# Fitting a helical minibinder to a YhcH/YjgK/YiaL protein

The surface our binder covers is a patch of leucines, phenylalanines and prolines, edged by charged side chains and exposed backbone. It belongs to a YhcH/YjgK/YiaL family protein from Synergistales. Every structure and binding effect here is computed, and none is measured.

The target: MICGTLGRRRDDGLFLPEPLARALAFLDGDLSALPAGRHALEDEALYAVVAEAETGPFGGGEWESHRRYVDVQCLLEGEEWIGWAPDDGLSPRRDALDEEDCLYYDVPPSPTWIRLLPGRYAVFFPDDLHCPLRTASTPSPIRKIVVKIALSLFRGED

The starting binder, 65 residues long: MKRYTEAEKREIARQLKRDHLKKMGKTYDELQAKYGPGSPEANRAFVRAFQAGWREVVRQIRALR

Co-folded model of the target and the binder:
């Protein structure tokens, strides 16, 4: 898992793999006019999903991981807490890989909580269990964007 | 004791990243062949290999003087 702030130093790109740097460069642009839904950036290999949702209290939501894509999650509007835990050999309770690229889990032990605000991002790899859409306050609407990066982009063709 | 200019550090970092990506191309193809194309097992094994190698790239870049 990686956390950071958009628009920070060109040096941040020095330490990030190129596919992540491309996703972050897109997120640094003006996204105010993007409608909800899926937006292809490089066909199926790199796309963004703009979603409107409502946050819920801690203890709710679903814990998930992915196997085909890396997530870069960022808020456009509002505040979201995302739970995180490493996959230490947990068995998923539901397998939706074919349909959704998702595995769902019971609550993992000792989760970490990450607060997202507009301009902050979190990166979740396949071994990063996460539980999105949480709040420590009153449930509220958010608008968020998730950039999906296919694992094949990390293999490099140069 | 060697010291690098900022331009030299950027070039060394680019080369370290390139070398890692070339290795990952071979690793990706090998894992696809071992587990089957598009398999969740191949993808998970690939990410673990990628991340281990990438941590070493970052360590080497940070060690540049």
């Amino acid at each position: 898992m990686i956390c950071g702030t958009l628009g920070r130093r060109r040096d941040d790109g020095l330490f990030l793999p190129e596919p992540l740097a491309r996703a972050l460069a897109f997120l640094d642009g003006d996204l105010s006019a993007l409608p909800a839904g899926r937006h292809a950036l490089e066909d199926e290999a790199l796309y963004a999903v703009v979603a409107e949702a409502e946050t819920g209290p801690f203890g709710g939501g679903e814990w998930e991981s992915h196997r085909r894509y890396v997530d870069v999650q960022c808020l456009l509007e509002g505040e979201e807490w995302i739970g995180w835990a490493p996959d230490d050999g947990l068995s998923p309770r539901r397998d939706a890989l074919d349909e959704e690229d998702c595995l769902y889990y019971d609550v993992p032990p000792s989760p970490t909580w990450i607060r997202l605000l507009p301009g902050r991002y979190a990166v979740f790899f396949p071994d990063d269990l996460h539980c999105p859409l949480r709040t420590a306050s009153t449930p509220s609407p958010i608008r968020k964007i998730v950039v999906k990066i296919a694992l094949s982009l990390f293999r490099g063709e140069d | 004791m060697k010291r690098y200019t900022e331009a030299e550090k950027r070039e060394i970092a680019r080369q370290l990243k390139r070398d890692h990506l070339k290795k990952m191309g071979k690793t990706y193809d090998e894992l696809q062949a071992k587990y089957g194309p598009g398999s969740p097992e191949a993808n998970r094994a690939f990410v673990r290999a990628f991340q281990a190698g990438w941590r070493e790239v970052v360590r080497q870049i940070r060690a540049l003087r």

Each step applies a few swaps to the incumbent, the best design so far. Swapped residues are always the binder's, and the residues they touch are the target's.

## Along the target's C-terminal stretch

Should we prioritize L21W/P40D, when Leu21 rests on the target's Gly156 and Pro40 on its Arg67 and Leu97? There is no particular reason to: predicted binding is about unchanged. Trp21 adds contact with Glu18 and Pro19, and Asp40 forms a salt bridge with Arg67. But the Leu97 contact goes, as do the bridges from binder Arg44 and Arg48 to Asp127, so gains and losses may cancel.

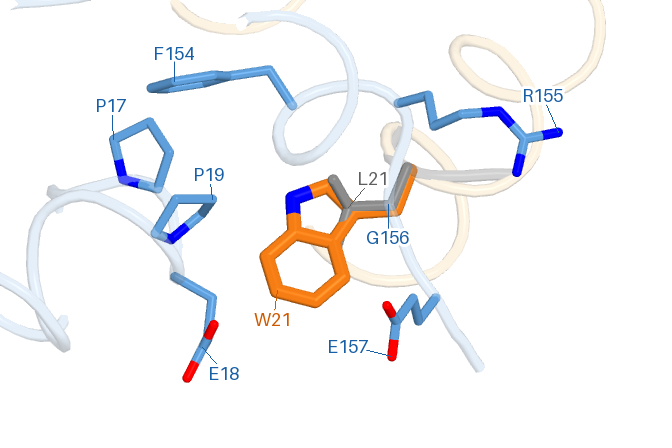
L21W near target Glu18, Pro19 and Gly156, with the old side chain gray, the new one orange and target residues blue. Here and below, any dashes link polar atoms that lie close in one sampled model; the text counts only contacts that most of the models share.

Where does L21M/Y28L/W54Q land? Besides Leu21, it replaces Tyr28, which lies against Ser152 and Arg155, and Trp54, which covers Phe15, Leu16 and Pro17 and hydrogen-bonds to Phe15's backbone. It is predicted to land below the incumbent. No reliable pose emerges, so there are no new contacts to read, though losing two aromatic rings plausibly costs packing.

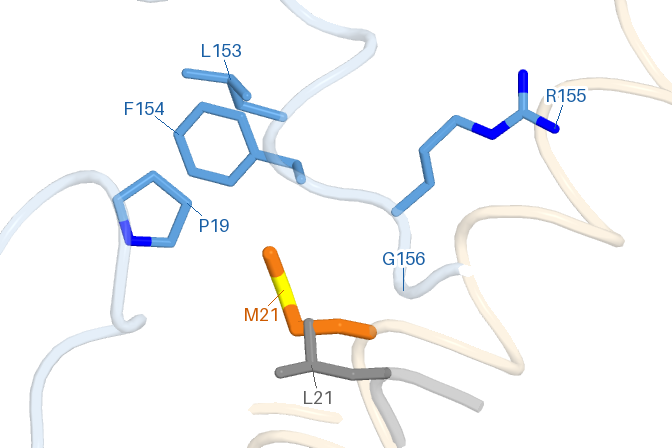
L21M near target Phe154, Arg155 and Gly156.

Would the binder hold better or worse after K17Y/R44L/F46R? Lys17 hydrogen-bonds to the backbone of Gly13 and Leu14, Arg44 pairs with Asp87 and Asp127, and Phe46 leans on Phe154 and Arg155. Worse, the prediction says, and the placement is uncertain. Leucine cannot form salt bridges, and Arg46 could repel Arg155, but the effects cannot be separated.

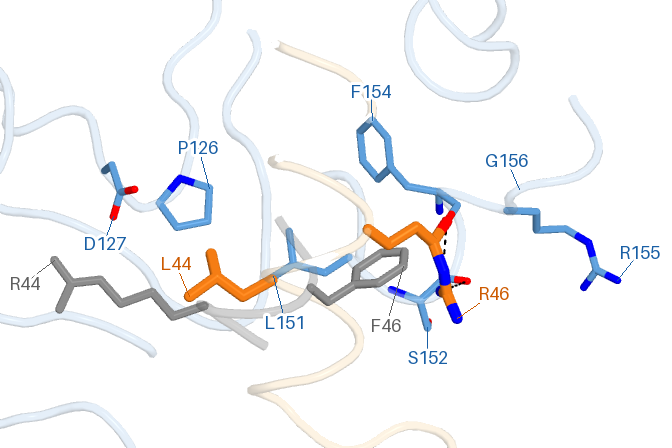
F46R and R44L near target Asp127, Phe154 and Arg155.

Is F46L/R62K worth prioritizing, with Phe46 on Phe154 and Arg155, and Arg62 against Phe15? No, expected binding falls. The model finds no convincing pose. Lysine keeps arginine's charge and much of its reach, so the lost ring at 46 is the likelier suspect.

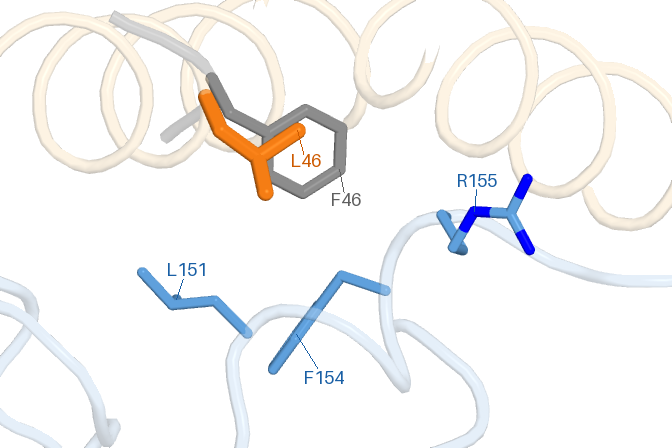
F46L laid onto the incumbent's pose, near target Leu151, Phe154 and Arg155.

## Around Phe15 and the polar rim

Where does K17Y/Q51V stand, given Lys17's bonds to the target backbone and Gln51's faint brush with Phe125? Below the incumbent in predicted binding, without a settled pose. Tyrosine probably cannot mimic a flexible amine that donates hydrogen bonds to several carbonyls, though it is never tested alone.

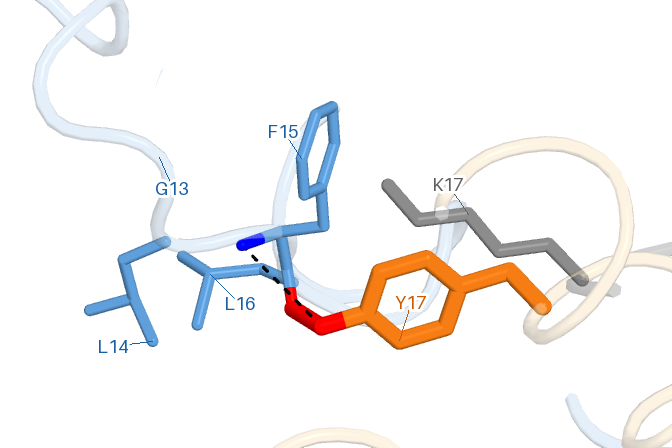
K17Y near target Gly13, Leu14, Phe15 and Leu16.

Does G25D/D29W/W54Y help or hurt? Gly25 shares a backbone hydrogen bond with Arg155, Asp29 forms a salt bridge with it, and Trp54 covers Phe15 through Pro17. It apparently hurts, as modelled binding weakens. The docking is too uncertain to show why, although two swaps add bulk beside Arg155 and might crowd it.

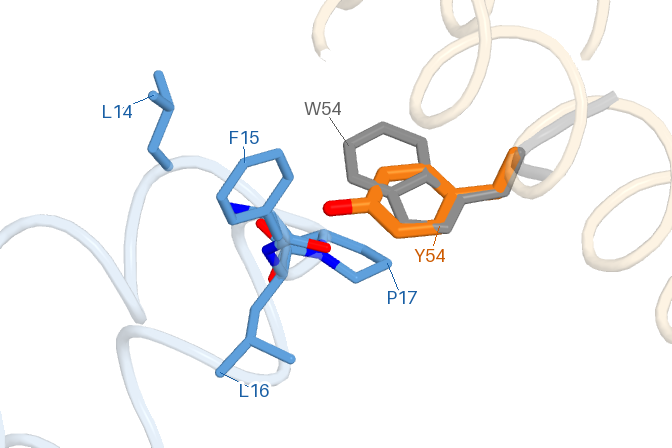
W54Y laid onto the incumbent's pose, near target Phe15, Leu16 and Pro17.

Should Y28F/P40D/Q51L move up our queue? Tyr28 touches Ser152 and Arg155, Pro40 touches Arg67 and Leu97, and Gln51 grazes Phe125. Nothing argues for it, since computed binding stays about level. Leu51 now packs against Phe125 and Asp40 bridges to Arg67, but the Ser152 and Leu97 contacts disappear. It looks like an even trade.

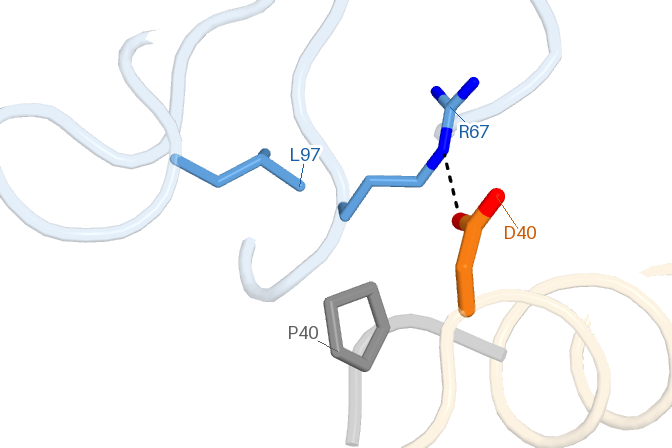
P40D near target Arg67 and Leu97.

How does G25D/D29E/F46E rank, when all three original residues contact Arg155 and Phe46 also meets Phe154? It is predicted to rank below the incumbent, and no dependable complex forms. Acids near an arginine sound attractive, but Glu46 would put charge against a nonpolar ring, and Asp25 needs room that glycine does not.

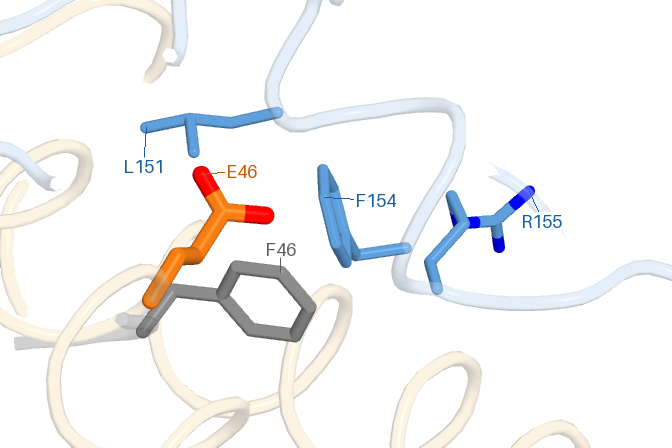
F46E laid onto the incumbent's pose, near target Leu151, Phe154 and Arg155.

Is binding stronger or weaker with A13T/D29I, where Ala13 only skims Leu14 and Asp29 pairs with Arg155? Weaker, by prediction, with the pose in doubt. The old contacts do not settle the cause. Both newcomers branch at the beta carbon, which may unsettle the binder's first helix.

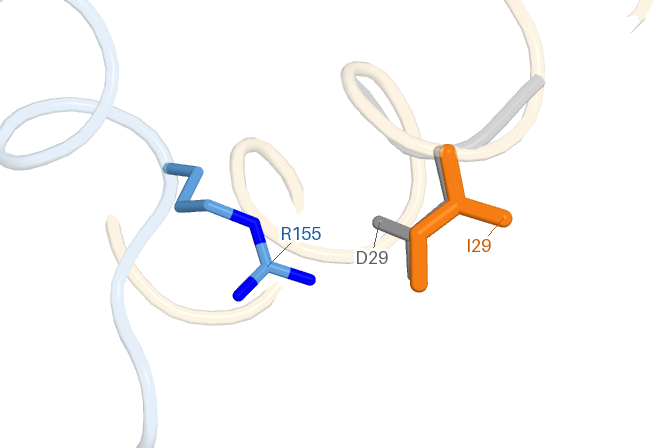
D29I laid onto the incumbent's pose, near target Arg155.

Would we favor D29N/R62K, which alters Asp29's salt bridge to Arg155 and Arg62's packing on Phe15? Not especially: expected binding is similar. Lys62 still lies on Phe15, while Asn29 makes no lasting contact. Elsewhere, binder Lys17 gains a bond to Leu16's backbone. The Asp29 bridge seems dispensable, and the tolerance of Lys62 strengthens our suspicion of F46L.

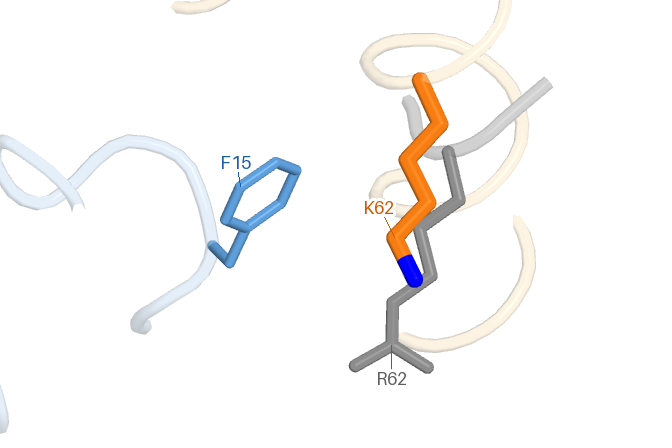
R62K beside target Phe15.

## The second helix on the nonpolar patch

Where should we place N43E/W54L? Asn43 hydrogen-bonds to Arg67's backbone and touches Leu151, while Trp54 bonds to Phe15's backbone. The prediction puts it below the incumbent and gives no trustworthy pose. Neither a charged glutamate nor a leucine can normally donate a side-chain hydrogen bond, which may matter at either site.

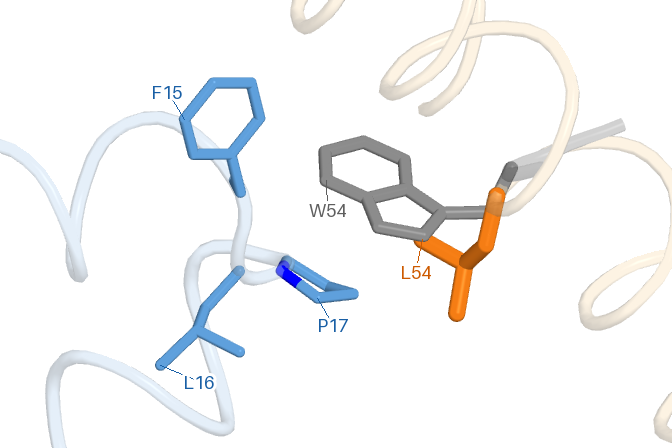
W54L laid onto the incumbent's pose, near target Phe15, Leu16 and Pro17.

Do we gain or lose with A13I/F46Q/I61K, given Ala13 just reaching Leu14, Phe46 on Phe154 and Arg155, and Ile61 on Phe15? We apparently lose predicted affinity, and the binder finds no definite seat. Two nonpolar contact residues turn polar, which probably suits the target's phenylalanines poorly.

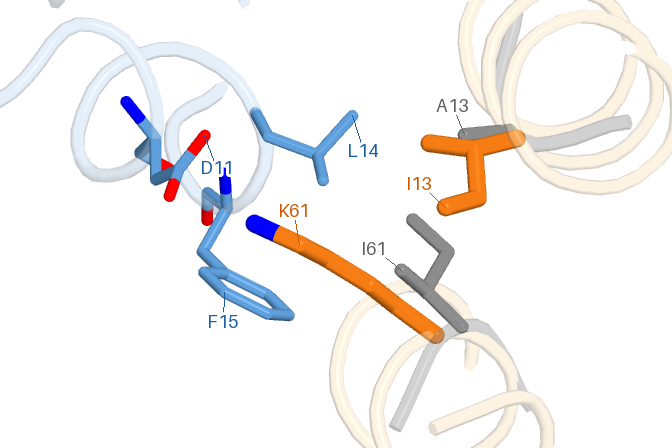
I61K and A13I laid onto the incumbent's pose, near target Leu14 and Phe15.

Does F50G/Q51F deserve priority, when Phe50 spans Pro17 and Phe154 and Gln51 hardly reaches Phe125? No, computed binding drops, and the arrangement is unresolved. Glycine likely leaves a hollow and loosens the helix, and a ring one position along may not make up for that.

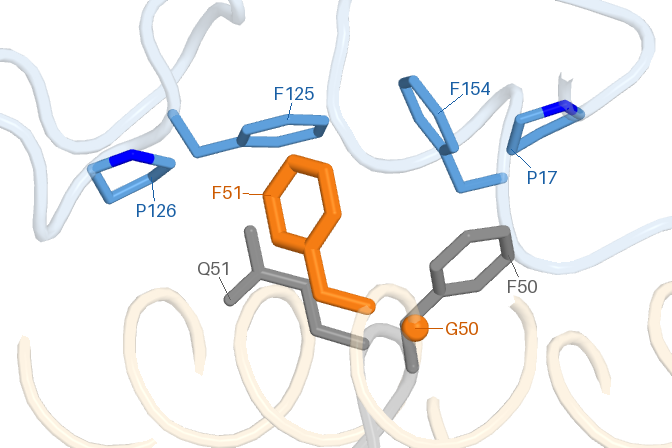
Q51F and F50G laid onto the incumbent's pose, near target Pro17, Phe125 and Phe154.

Where does V47W/Q51L/W54Y land? Val47 sits on Phe125, Pro126 and Leu151, Gln51 grazes Phe125, and Trp54 covers Phe15 through Pro17. It lands far above the incumbent in predicted binding and takes its place, so all three swaps carry forward.

Trp47 keeps Pro126 and Leu151, reaches Val70 and Phe154, and hydrogen-bonds to Arg67's backbone. Leu51 covers Phe125, and Tyr54 bonds to the backbone of both Phe15 and Leu16. Binder Lys17 also gains a bond to Leu16, while Asp29 loses its bridge. Tryptophan plausibly fills space that valine left open, but no variant isolates it. Notice that Tyr54 appeared earlier in a design predicted to be weaker: a combination's result is no verdict on each member.

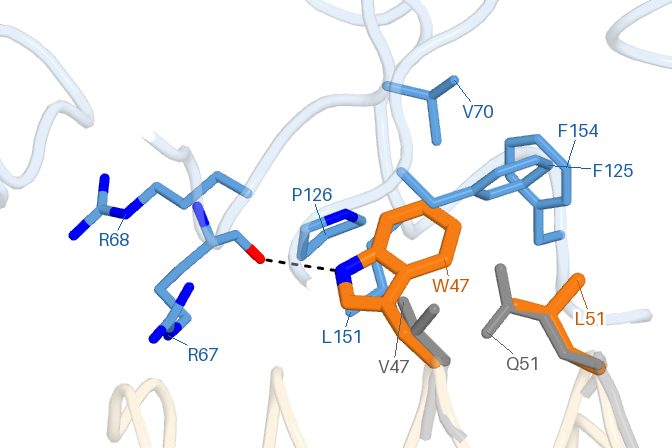
V47W and Q51L near target Arg67, Val70, Phe125, Pro126, Leu151 and Phe154.

Would this new incumbent bind better or worse after P40A/F50W, with Pro40 now on Leu97 and Phe50 on Pro17 and Phe154? Worse, according to the model. Ala40 touches Arg67 instead of Leu97, and Trp50 keeps its neighbors while adding a bond to Phe154's backbone. Yet binder Leu21 loses its packing on Phe154 and Arg155 and its backbone bond to Gly156. Perhaps the larger ring disturbs the fit nearby.

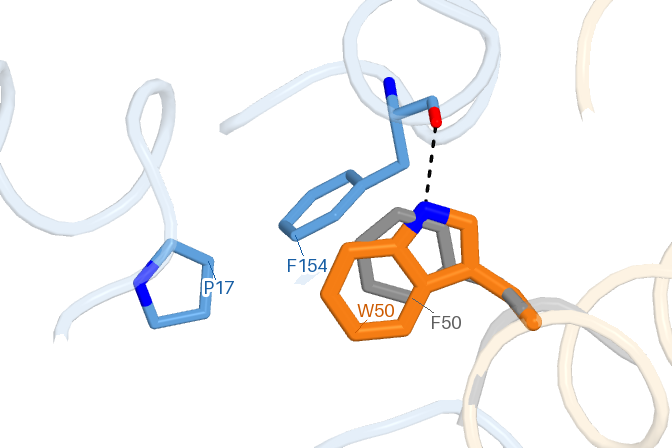
F50W near target Pro17 and Phe154.

## The first helix and the target's backbone

Should we prioritize K17R/Y28E? Lys17 now bonds to the backbone of Gly13, Leu14 and Leu16 and packs against Phe15, while Tyr28 rests on Leu151 and Arg155. No, predicted binding falls sharply. Arg17 retains only the bond to Leu14, and Glu28 gains a salt bridge to Arg155 but leaves Leu151. Arginine's broad, flat tip may fit poorly among carbonyls that suit a compact amine, and the new bridge evidently does not compensate.

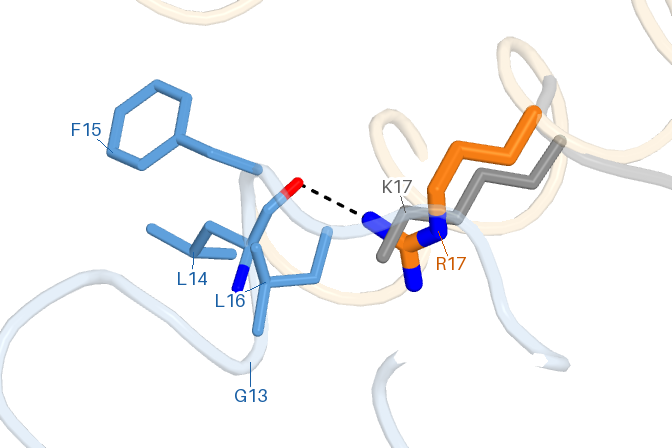
K17R near target Gly13, Leu14, Phe15 and Leu16.

Where does L21W/Y28H fall? Leu21 packs against Phe154 and Arg155 and shares a backbone bond with Gly156, while Tyr28 lies on Leu151 and Arg155. It is predicted to come out above the incumbent, and both swaps are kept. Trp21 preserves leucine's contacts, packs against Gly156, and bonds to the backbone of Leu153 and Arg155. His28 gives up Leu151 but hydrogen-bonds to Arg155. These added bonds may explain the gain. In the opening step Trp21 reached toward Glu18 and Pro19 with no net benefit, so its value may depend on the surrounding design.

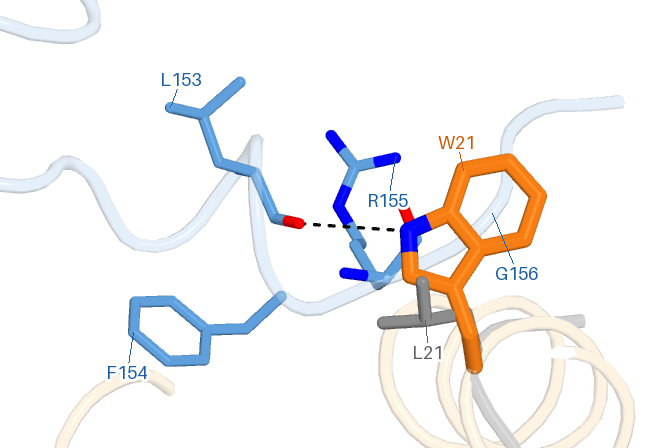
L21W near target Leu153, Phe154, Arg155 and Gly156.

## The whole interface

The best design overall carries L21W/Y28H/V47W/Q51L/W54Y. It has a confidently modelled interface and is predicted to bind far better than the start.

Its sequence: MKRYTEAEKREIARQLKRDHWKKMGKTHDELQAKYGPGSPEANRAFWRAFLAGYREVVRQIRALR

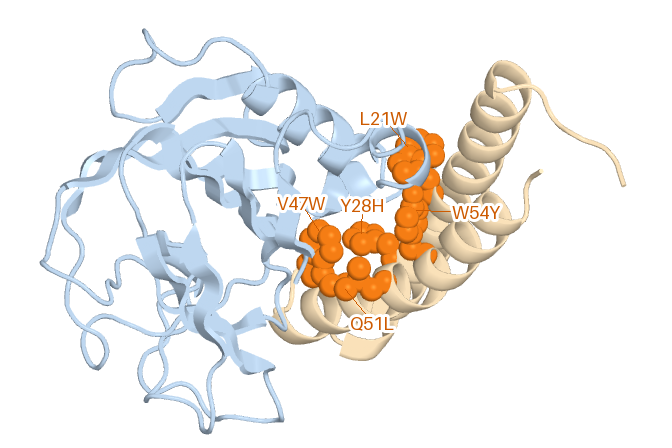
The final complex, with the target pale blue, the binder pale orange and side chains that differ from the start as orange spheres.

So what does this target want? The predictions favor a nonpolar core on the binder's second helix: tryptophan at 47 against target Val70, Pro126, Leu151 and Phe154, phenylalanines at 46 and 50 beside Phe154, and leucine at 51 on Phe125. Binder Val58 and Ile61 help cover target Phe15.

They also favor hydrogen bonds to the target's backbone, from lysine at 17 and tyrosine at 54 around Phe15, and from tryptophan at 21 near Leu153 and Arg155. At the rim, binder His28 bonds to target Arg155, while binder Arg44 and Arg48 pair with target Asp127.

They discourage replacing Lys17, Phe46 or Phe50, or removing the aromatic ring at 54, though each warning rests on combined swaps. Nor do they reward simply adding salt bridges: designs with new ones to target Arg67 or Arg155 show no predicted gain.